# Side-chain variants of a nanobody against a Zn-ribbon-containing protein

The site poses a problem of mixed chemistry: a binder must cover hydrophobic side chains spread over helices and a short strand while accommodating the hydroxyls and arginines among them. The target is a Pseudomonadota sequence, possibly a single domain, annotated as "Zn-ribbon-containing, possibly RNA-binding protein and truncated derivatives". All structures and outcomes here come from computational prediction, with none measured in an assay.

Target sequence: MQRRHQAIPLQQAAQESPTFSLLMGRVRESSERLQAIRSLLPAPLRAGIQPGPIEDGAWCLLVSSNAVAAKLRQLLPTLQAHLNSKGLGVASIRIKVQNR

Starting nanobody (VHH): EVQLVESGGGLVQAGGSLRLFCAASGFTSSFLAVAWLRQAPGKRREWVAMIIFGGEIAYADSVKDRFTISRDNAKNTVSLQMNSLKPEDTAIYFCAALSMNLDTTGKLRWHWGQGTQVTVSS

Computed backbone of the complex, before any changes:
Amino acid sequence: MQRRHQAIPLQQAAQESPTFSLLMGRVRESSERLQAIRSLLPAPLRAGIQPGPIEDGAWCLLVSSNAVAAKLRQLLPTLQAHLNSKGLGVASIRIKVQNR
Amino acid sequence: EVQLVESGGGLVQAGGSLRLFCAASGFTSSFLAVAWLRQAPGKRREWVAMIIFGGEIAYADSVKDRFTISRDNAKNTVSLQMNSLKPEDTAIYFCAALSMNLDTTGKLRWHWGQGTQVTVSS
Repeated sequence: MQRRHQAIPLQQAAQESPTFSLLMGRVRESSERLQAIRSLLPAPLRAGIQPGPIEDGAWCLLVSSNAVAAKLRQLLPTLQAHLNSKGLGVASIRIKVQNR
Repeated sequence: EVQLVESGGGLVQAGGSLRLFCAASGFTSSFLAVAWLRQAPGKRREWVAMIIFGGEIAYADSVKDRFTISRDNAKNTVSLQMNSLKPEDTAIYFCAALSMNLDTTGKLRWHWGQGTQVTVSS
């Protein structure tokens, strides 16, 4: 069984530190958007996609290969529309292929 | 499935240094965030340092400029270099990591290690 409030020490840190709160906010805003589009991603693609930061309205998605990037680019209009419908819109989605 | 293992703890004299490591097993993708926390006897667990994707870092005021968190994505490890150690740094140090997980569970979760003891003698 999952520990209740497993993030409680980290929540307390966010209340006590502006810099920690800022970093947690950046993690949350990126991860919640990836969570929102999860059902629109074919299962083979999901393992190859990681959320990245949002900078100046551009949400970066880190992908494992050029093949994943190409397929993800085909989905971008659908992903953008879905995010907008959820109130999680971004100005653009930038795809970056990650070095290993 | 994801297992975090801390290492590098031990006994050191005040003013000394230790380097802690946190390694993930059973999981090879990048973590979204990794944090170090510590718990001294009779005290609440407190955060020490955090690093997130993109390399941004935060430290607790009490360790700033003495501790350095770093991440090696190729080795899937995170370390904490602790310099100028003081008796008040004595604690069990825990690694916590937020893994990206797009599986059927639907939620991102923090994973915790078992902790490693650091003891700083005067």

Numbering is sequential along each chain and follows no antibody scheme. Mutations are always in the binder, and each variant is compared with its parent, the best design up to that point.

## 1. Met50His and Gly106Gln

Met50 in CDR2 lies against target Phe20, Leu23 and Met24, while Gly106 in CDR3 grazes target Gln35. Computed binding is essentially unchanged, and the parent stays. The pose shifts and His50 retains only Leu23; new contacts by binder Trp47 and Phe53 may compensate.

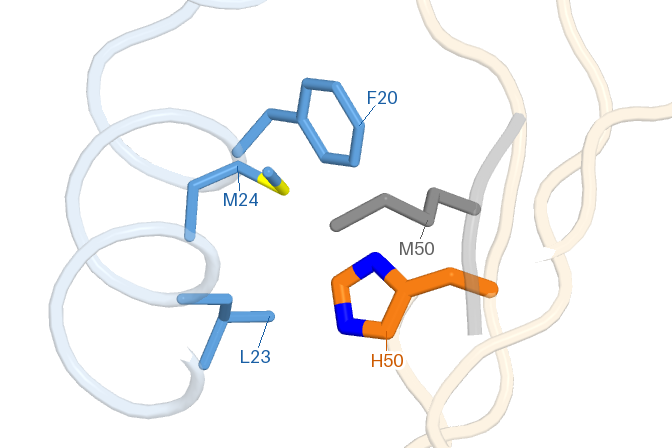
Met50His beside target Phe20, Leu23 and Met24, with the old side chain gray, the new one orange and target residues blue. Only one of the repeated predictions is pictured each time, with dashes for its possible hydrogen bonds; the text counts only contacts that most of the models share.

## 2. Phe53Tyr and Ala58Ser

In CDR2, Phe53 covers target Val27, Ser30, Gly52 and Pro53, and Ala58 meets target Thr19 and Leu23. The variant scores below the parent and is dropped. Tyr53 makes a backbone hydrogen bond with target Arg26 but packs only against Pro53, while Ser58 hydrogen-bonds to target Ser17 and Thr19. These bonds apparently fail to repay the nonpolar packing lost as the pose moves.

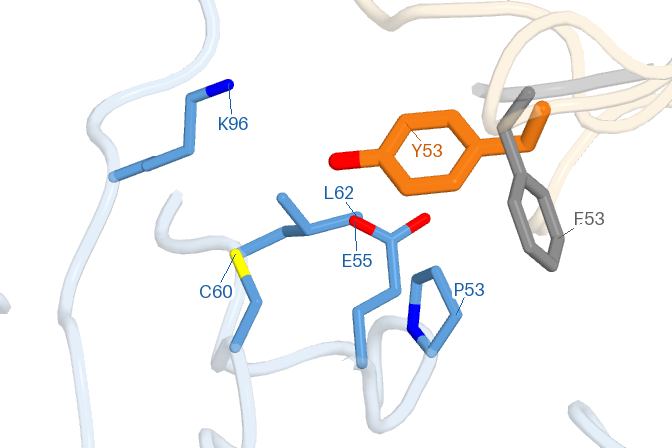
Phe53Tyr near target Pro53, Glu55, Cys60, Leu62 and Lys96, with the old binder laid onto the new pose.

## 3. Glu56Gln

Glu56 in CDR2 rests on target Leu23 and Arg26, forming a salt bridge with the arginine. The modelled interaction holds steady, so glutamate remains. Gln56 preserves the packing and hydrogen-bonds to Arg26, suggesting that the charge is dispensable.

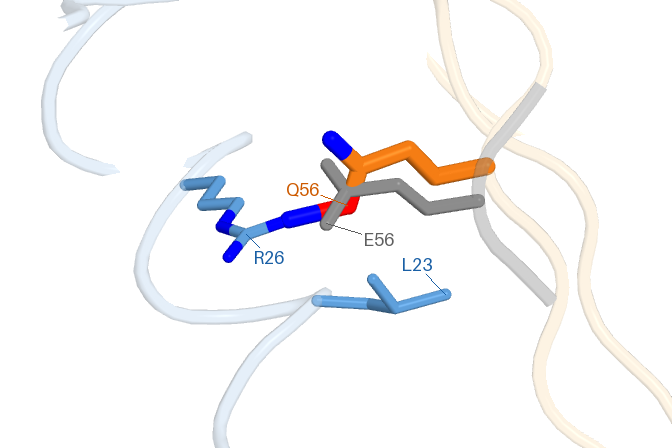
Glu56Gln with target Leu23 and Arg26.

## 4. Glu56Asp and Ala58Ser

This variant shortens the partner of target Arg26 and adds a hydroxyl beside target Thr19 and Leu23. Computed binding goes down sharply, and neither mutation is kept. Asp56 holds the salt bridge and Ser58 bonds to target Ser17 and Thr19, but the binder shifts. Its framework Trp47 loses target Ala13 and Phe20, and its Met50 loses target Met24, which probably contributes to the decline.

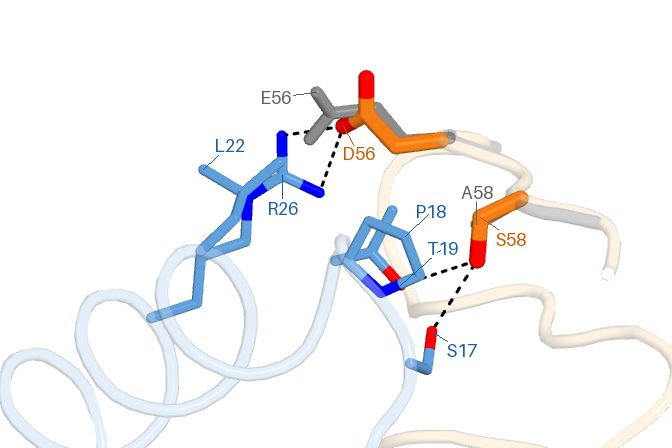
Ala58Ser and Glu56Asp with target Ser17, Pro18, Thr19, Leu22 and Arg26, the old binder laid onto the new pose.

## 5. Met50Asp and Leu102Tyr

Met50 sits on the target's Phe20, Leu23 and Met24 patch, and Leu102 in CDR3 touches target Arg38. The modelled interface deteriorates, and the parent stands. In an altered pose, Asp50 hydrogen-bonds to target Ser17 and Thr19, while Tyr102 meets target Leu34 and Pro51. A carboxylate plausibly suits the nonpolar patch poorly, though either mutation could be responsible.

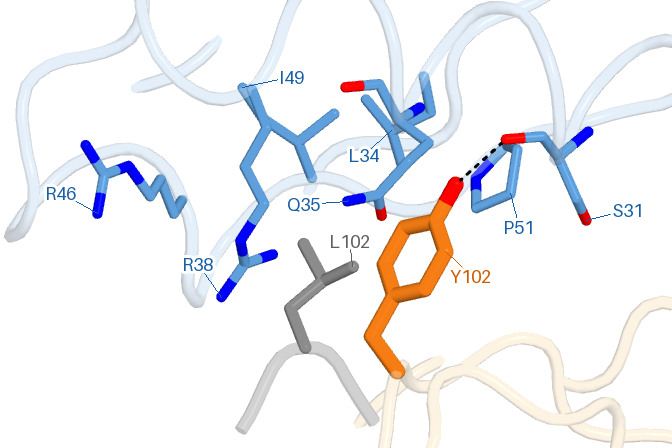
Leu102Tyr amid target residues including Leu34, Arg38 and Pro51.

## 6. Leu32Val and Ala58Leu

Leu32 in CDR1 contacts target Pro51, and Ala58 faces target Thr19 and Leu23. The pair is expected to reduce affinity and is discarded. Both new residues keep those partners, but the pose shifts and binder Glu56 loses its packing against target Leu23 and Arg26. The changed shapes may disturb the surrounding fit.

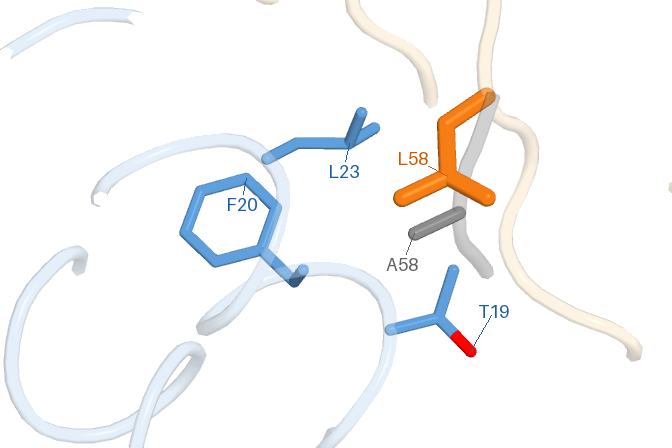
Ala58Leu with target Thr19, Phe20 and Leu23.

## 7. Glu56Asp and Ile57Tyr

Glu56 pairs with target Arg26, while its CDR2 neighbor Ile57 only brushes target Leu23. This variant scores about level with the parent, which is retained. Asp56 keeps the salt bridge without the packing, and Tyr57 remains peripheral. The shorter acid thus seems tolerable in this setting.

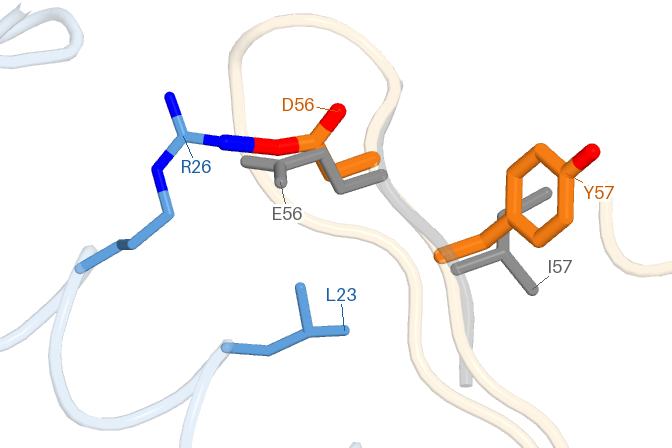
Glu56Asp and Ile57Tyr beside target Leu23 and Arg26.

## 8. Met50Tyr and Trp110Ser

Met50 covers target Phe20, Leu23 and Met24, and Trp110 in CDR3 spans target Leu10 and Met24. The modelled interaction gets weaker, so both original residues stay. The pose changes, leaving Tyr50 with only Leu23 and Ser110 with only Leu10. Reduced hydrophobic coverage, particularly of Met24, is a likely cause.

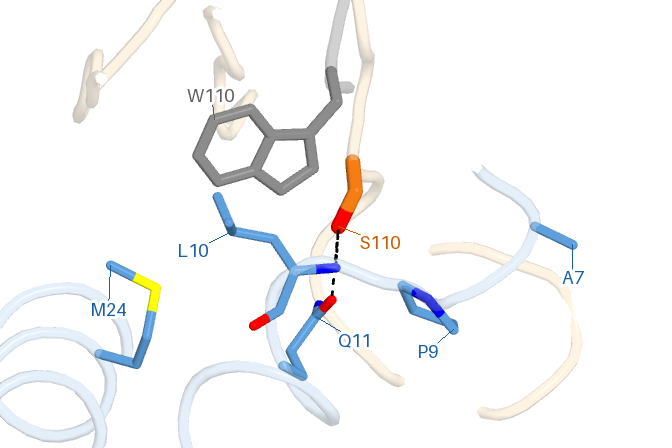
Trp110Ser with target Ala7, Pro9, Leu10, Gln11 and Met24.

## 9. Met50Arg and Phe53Tyr

Met50 occupies the patch around target Phe20, while Phe53 reaches from target Val27 to Pro53. Scoring far below the parent, the variant is set aside. The prediction cannot place the binder reliably, so its contacts are unknown. General chemistry suggests a cost for putting arginine's charge on a nonpolar surface.

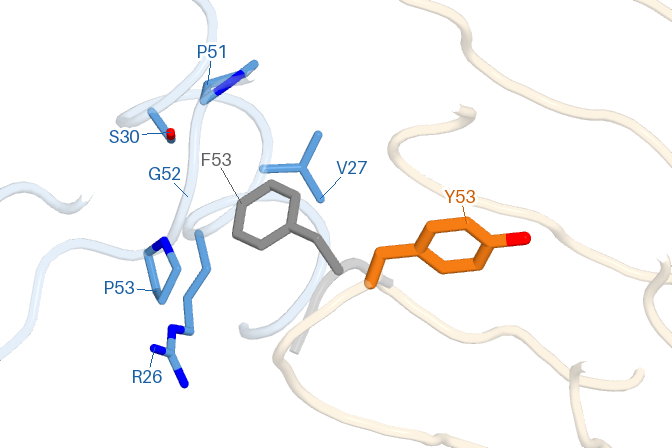
Phe53Tyr near target Arg26, Val27, Ser30 and Pro51 to Pro53, with the variant laid onto the parent's pose.

## 10. Leu108Phe

Leu108 in CDR3 leans on target Ser31. Computed binding hardly moves, and leucine is kept. Phe108 additionally reaches target Leu34 and Gln35, and binder Trp47 gains contact with target Leu10. The contacts do not explain why this brings no benefit.

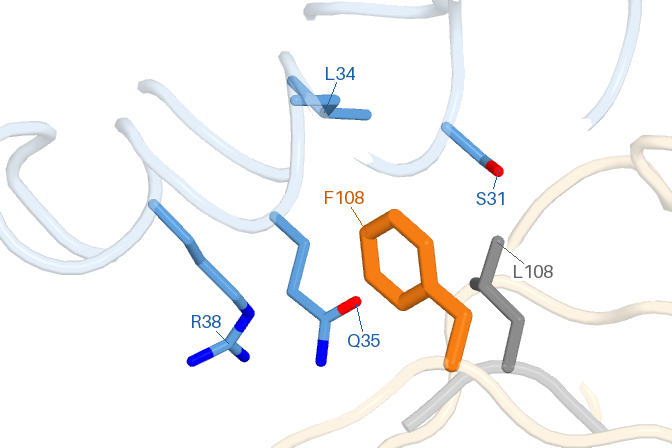
Leu108Phe with target Ser31, Leu34, Gln35 and Arg38.

## 11. Ile52Leu and Glu56Asp

Ile52 in CDR2 nestles against target Leu23 and Val27, next to the bridge between Glu56 and target Arg26. The modelled interface deteriorates greatly, and the pair is rejected. Leu52 adds contact with Arg26 and Asp56 maintains the bridge, but binder Phe53 loses target Val27, Ser30 and Gly52. Dislodging this ring may be the main cost.

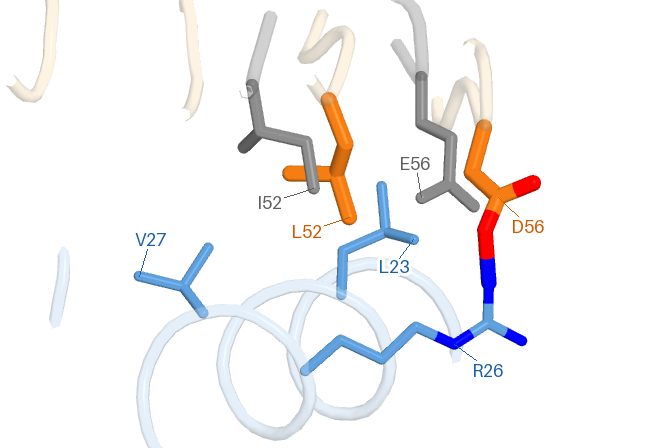
Ile52Leu and Glu56Asp with target Leu23, Arg26 and Val27.

## 12. Ala58Trp and Lys107His

Ala58 adjoins target Thr19 and Leu23, and Lys107 in CDR3 skims target Gln35. Expected affinity is about the same, leaving the parent in place. Trp58 hydrogen-bonds to target Ser17 and lies against Thr19 and Phe20, while His107 has no persistent partner. A shift in pose appears to accommodate the large ring.

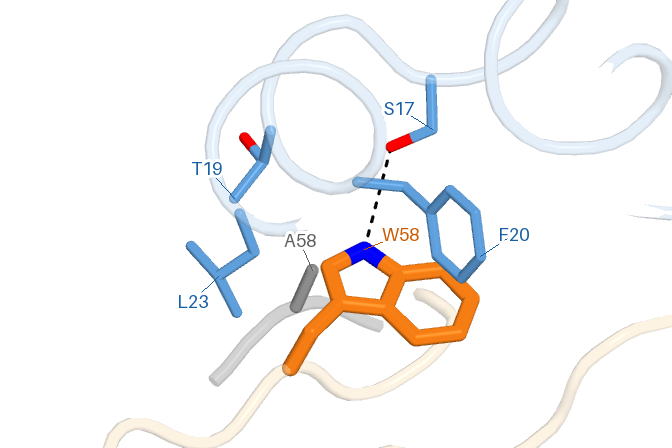
Ala58Trp with target Ser17, Thr19, Phe20 and Leu23.

## 13. Ala58Gly

This mutation removes the methyl group that touches target Thr19 and Leu23. Computed binding goes up, and the variant becomes the parent. Gly58 scarcely reaches either residue, but binder Trp47 now packs against Thr19. The extra room or backbone freedom may let neighboring residues settle more favorably.

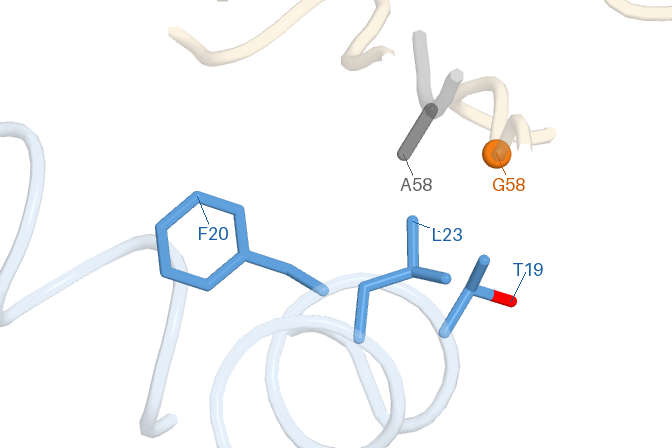
Ala58Gly with target Thr19, Phe20 and Leu23.

## 14. Thr28Ile and Ile57Thr

Thr28 in CDR1 has no lasting contact with the target, and Ile57 only grazes target Leu23. The variant scores above the parent, and both mutations are carried forward. Ile28 and Thr57 are as peripheral as the residues they replace, so the contacts leave the gain unexplained.

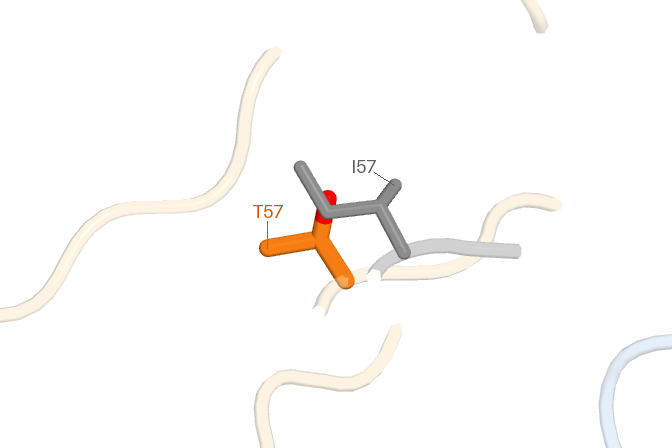
Ile57Thr, with no target residue close enough to be drawn.

## 15. Ser30Gly and Trp110Leu

Binder Ser30 in CDR1 lightly touches target Gln50, while Trp110 bridges target Leu10 and Met24. The modelled interaction gets much weaker, and neither mutation is adopted. Gly30 stays marginal, Leu110 reaches only Leu10, and binder framework residues Leu37 and Trp112 lose their hold on Leu10. The broad indole at position 110 probably supports this whole hydrophobic cluster.

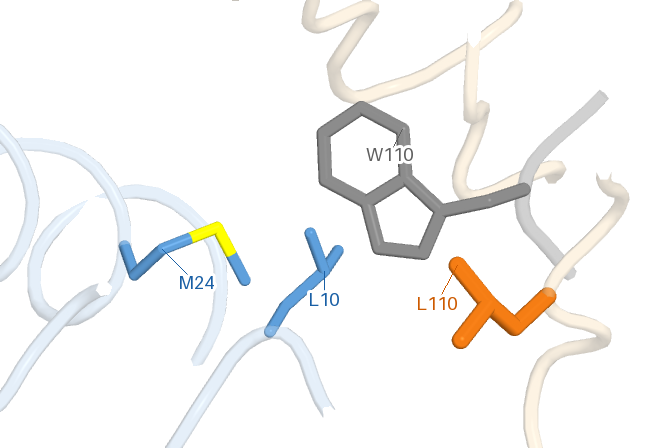
Trp110Leu with target Leu10 and Met24.

## 16. Leu32Phe and Met100His

In the current parent, Leu32 contacts target Val27 and Pro51, and Met100 in CDR3 just reaches target Leu34 and Gln35. Computed binding goes down, so the parent is retained. Phe32 adds target Ser31 and His100 packs against Gln35, but the pose shifts and binder Trp47 loses target Ala13. The rearrangement may outweigh the local gains.

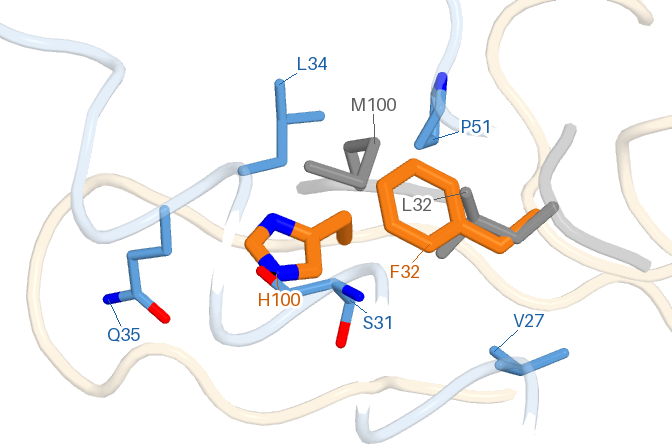
Leu32Phe and Met100His with target Val27, Ser31, Leu34, Gln35 and Pro51.

## 17. Gly58Thr and Asp103Ala

Gly58 makes only glancing contact with target Thr19 and Leu23, and Asp103 in CDR3 has no stable target partner. Together the mutations are expected to enhance affinity, and both are kept. Thr58 hydrogen-bonds to Thr19 and packs against target Thr19, Phe20 and Leu23. Ala103 meets target Ala47, and binder Leu102 gains target Leu34. Threonine's hydroxyl and methyl seem suited to this boundary between polar and nonpolar surface, but removing the CDR3 charge could matter as much.

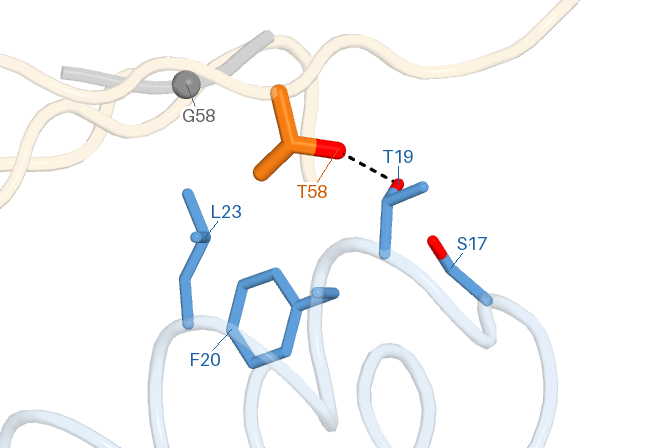
Gly58Thr with target Ser17, Thr19, Phe20 and Leu23.

## The resulting design

Variant 17 is the best overall, carrying Thr28Ile, Ile57Thr, Ala58Thr and Asp103Ala relative to the start. It scores far above the starting nanobody, and its interface is predicted with confidence.

Final sequence: EVQLVESGGGLVQAGGSLRLFCAASGFISSFLAVAWLRQAPGKRREWVAMIIFGGETTYADSVKDRFTISRDNAKNTVSLQMNSLKPEDTAIYFCAALSMNLATTGKLRWHWGQGTQVTVSS

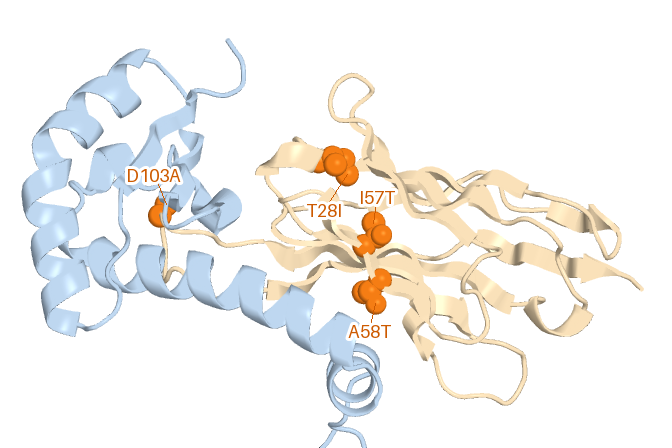
The final complex, with the target pale blue, the binder pale orange and side chains that differ from the start as orange spheres.

## What this target wants from a binder

The predictions favor continuous hydrophobic coverage. Binder Leu37, Trp110 and Trp112 gather around target Leu10, while binder Trp47, Met50 and Ile52 cover target Phe20, Leu23, Met24 and Val27. Binder Leu32 and Phe53 extend this surface to the strand at target Pro51 to Pro53, and binder Met100 and Leu102 meet target Leu34.

At the edges, the models accept glutamate or glutamine at binder position 56, both long enough to pack against target Arg26 while bonding to it. Position 58 follows no simple size rule: glycine scores above alanine, and threonine paired with Ala103 scores higher still. Ile28 and Thr57 are favored jointly, and position 108 takes leucine or phenylalanine.

The predictions argue against charge at binder position 50, tyrosine at 53, serine at 58, a smaller residue at 110, valine or phenylalanine at 32, and Leu52 combined with Asp56. Each caution rests on paired mutations, so individual blame is uncertain. Across the series, a new contact seldom makes up for hydrophobic packing lost elsewhere.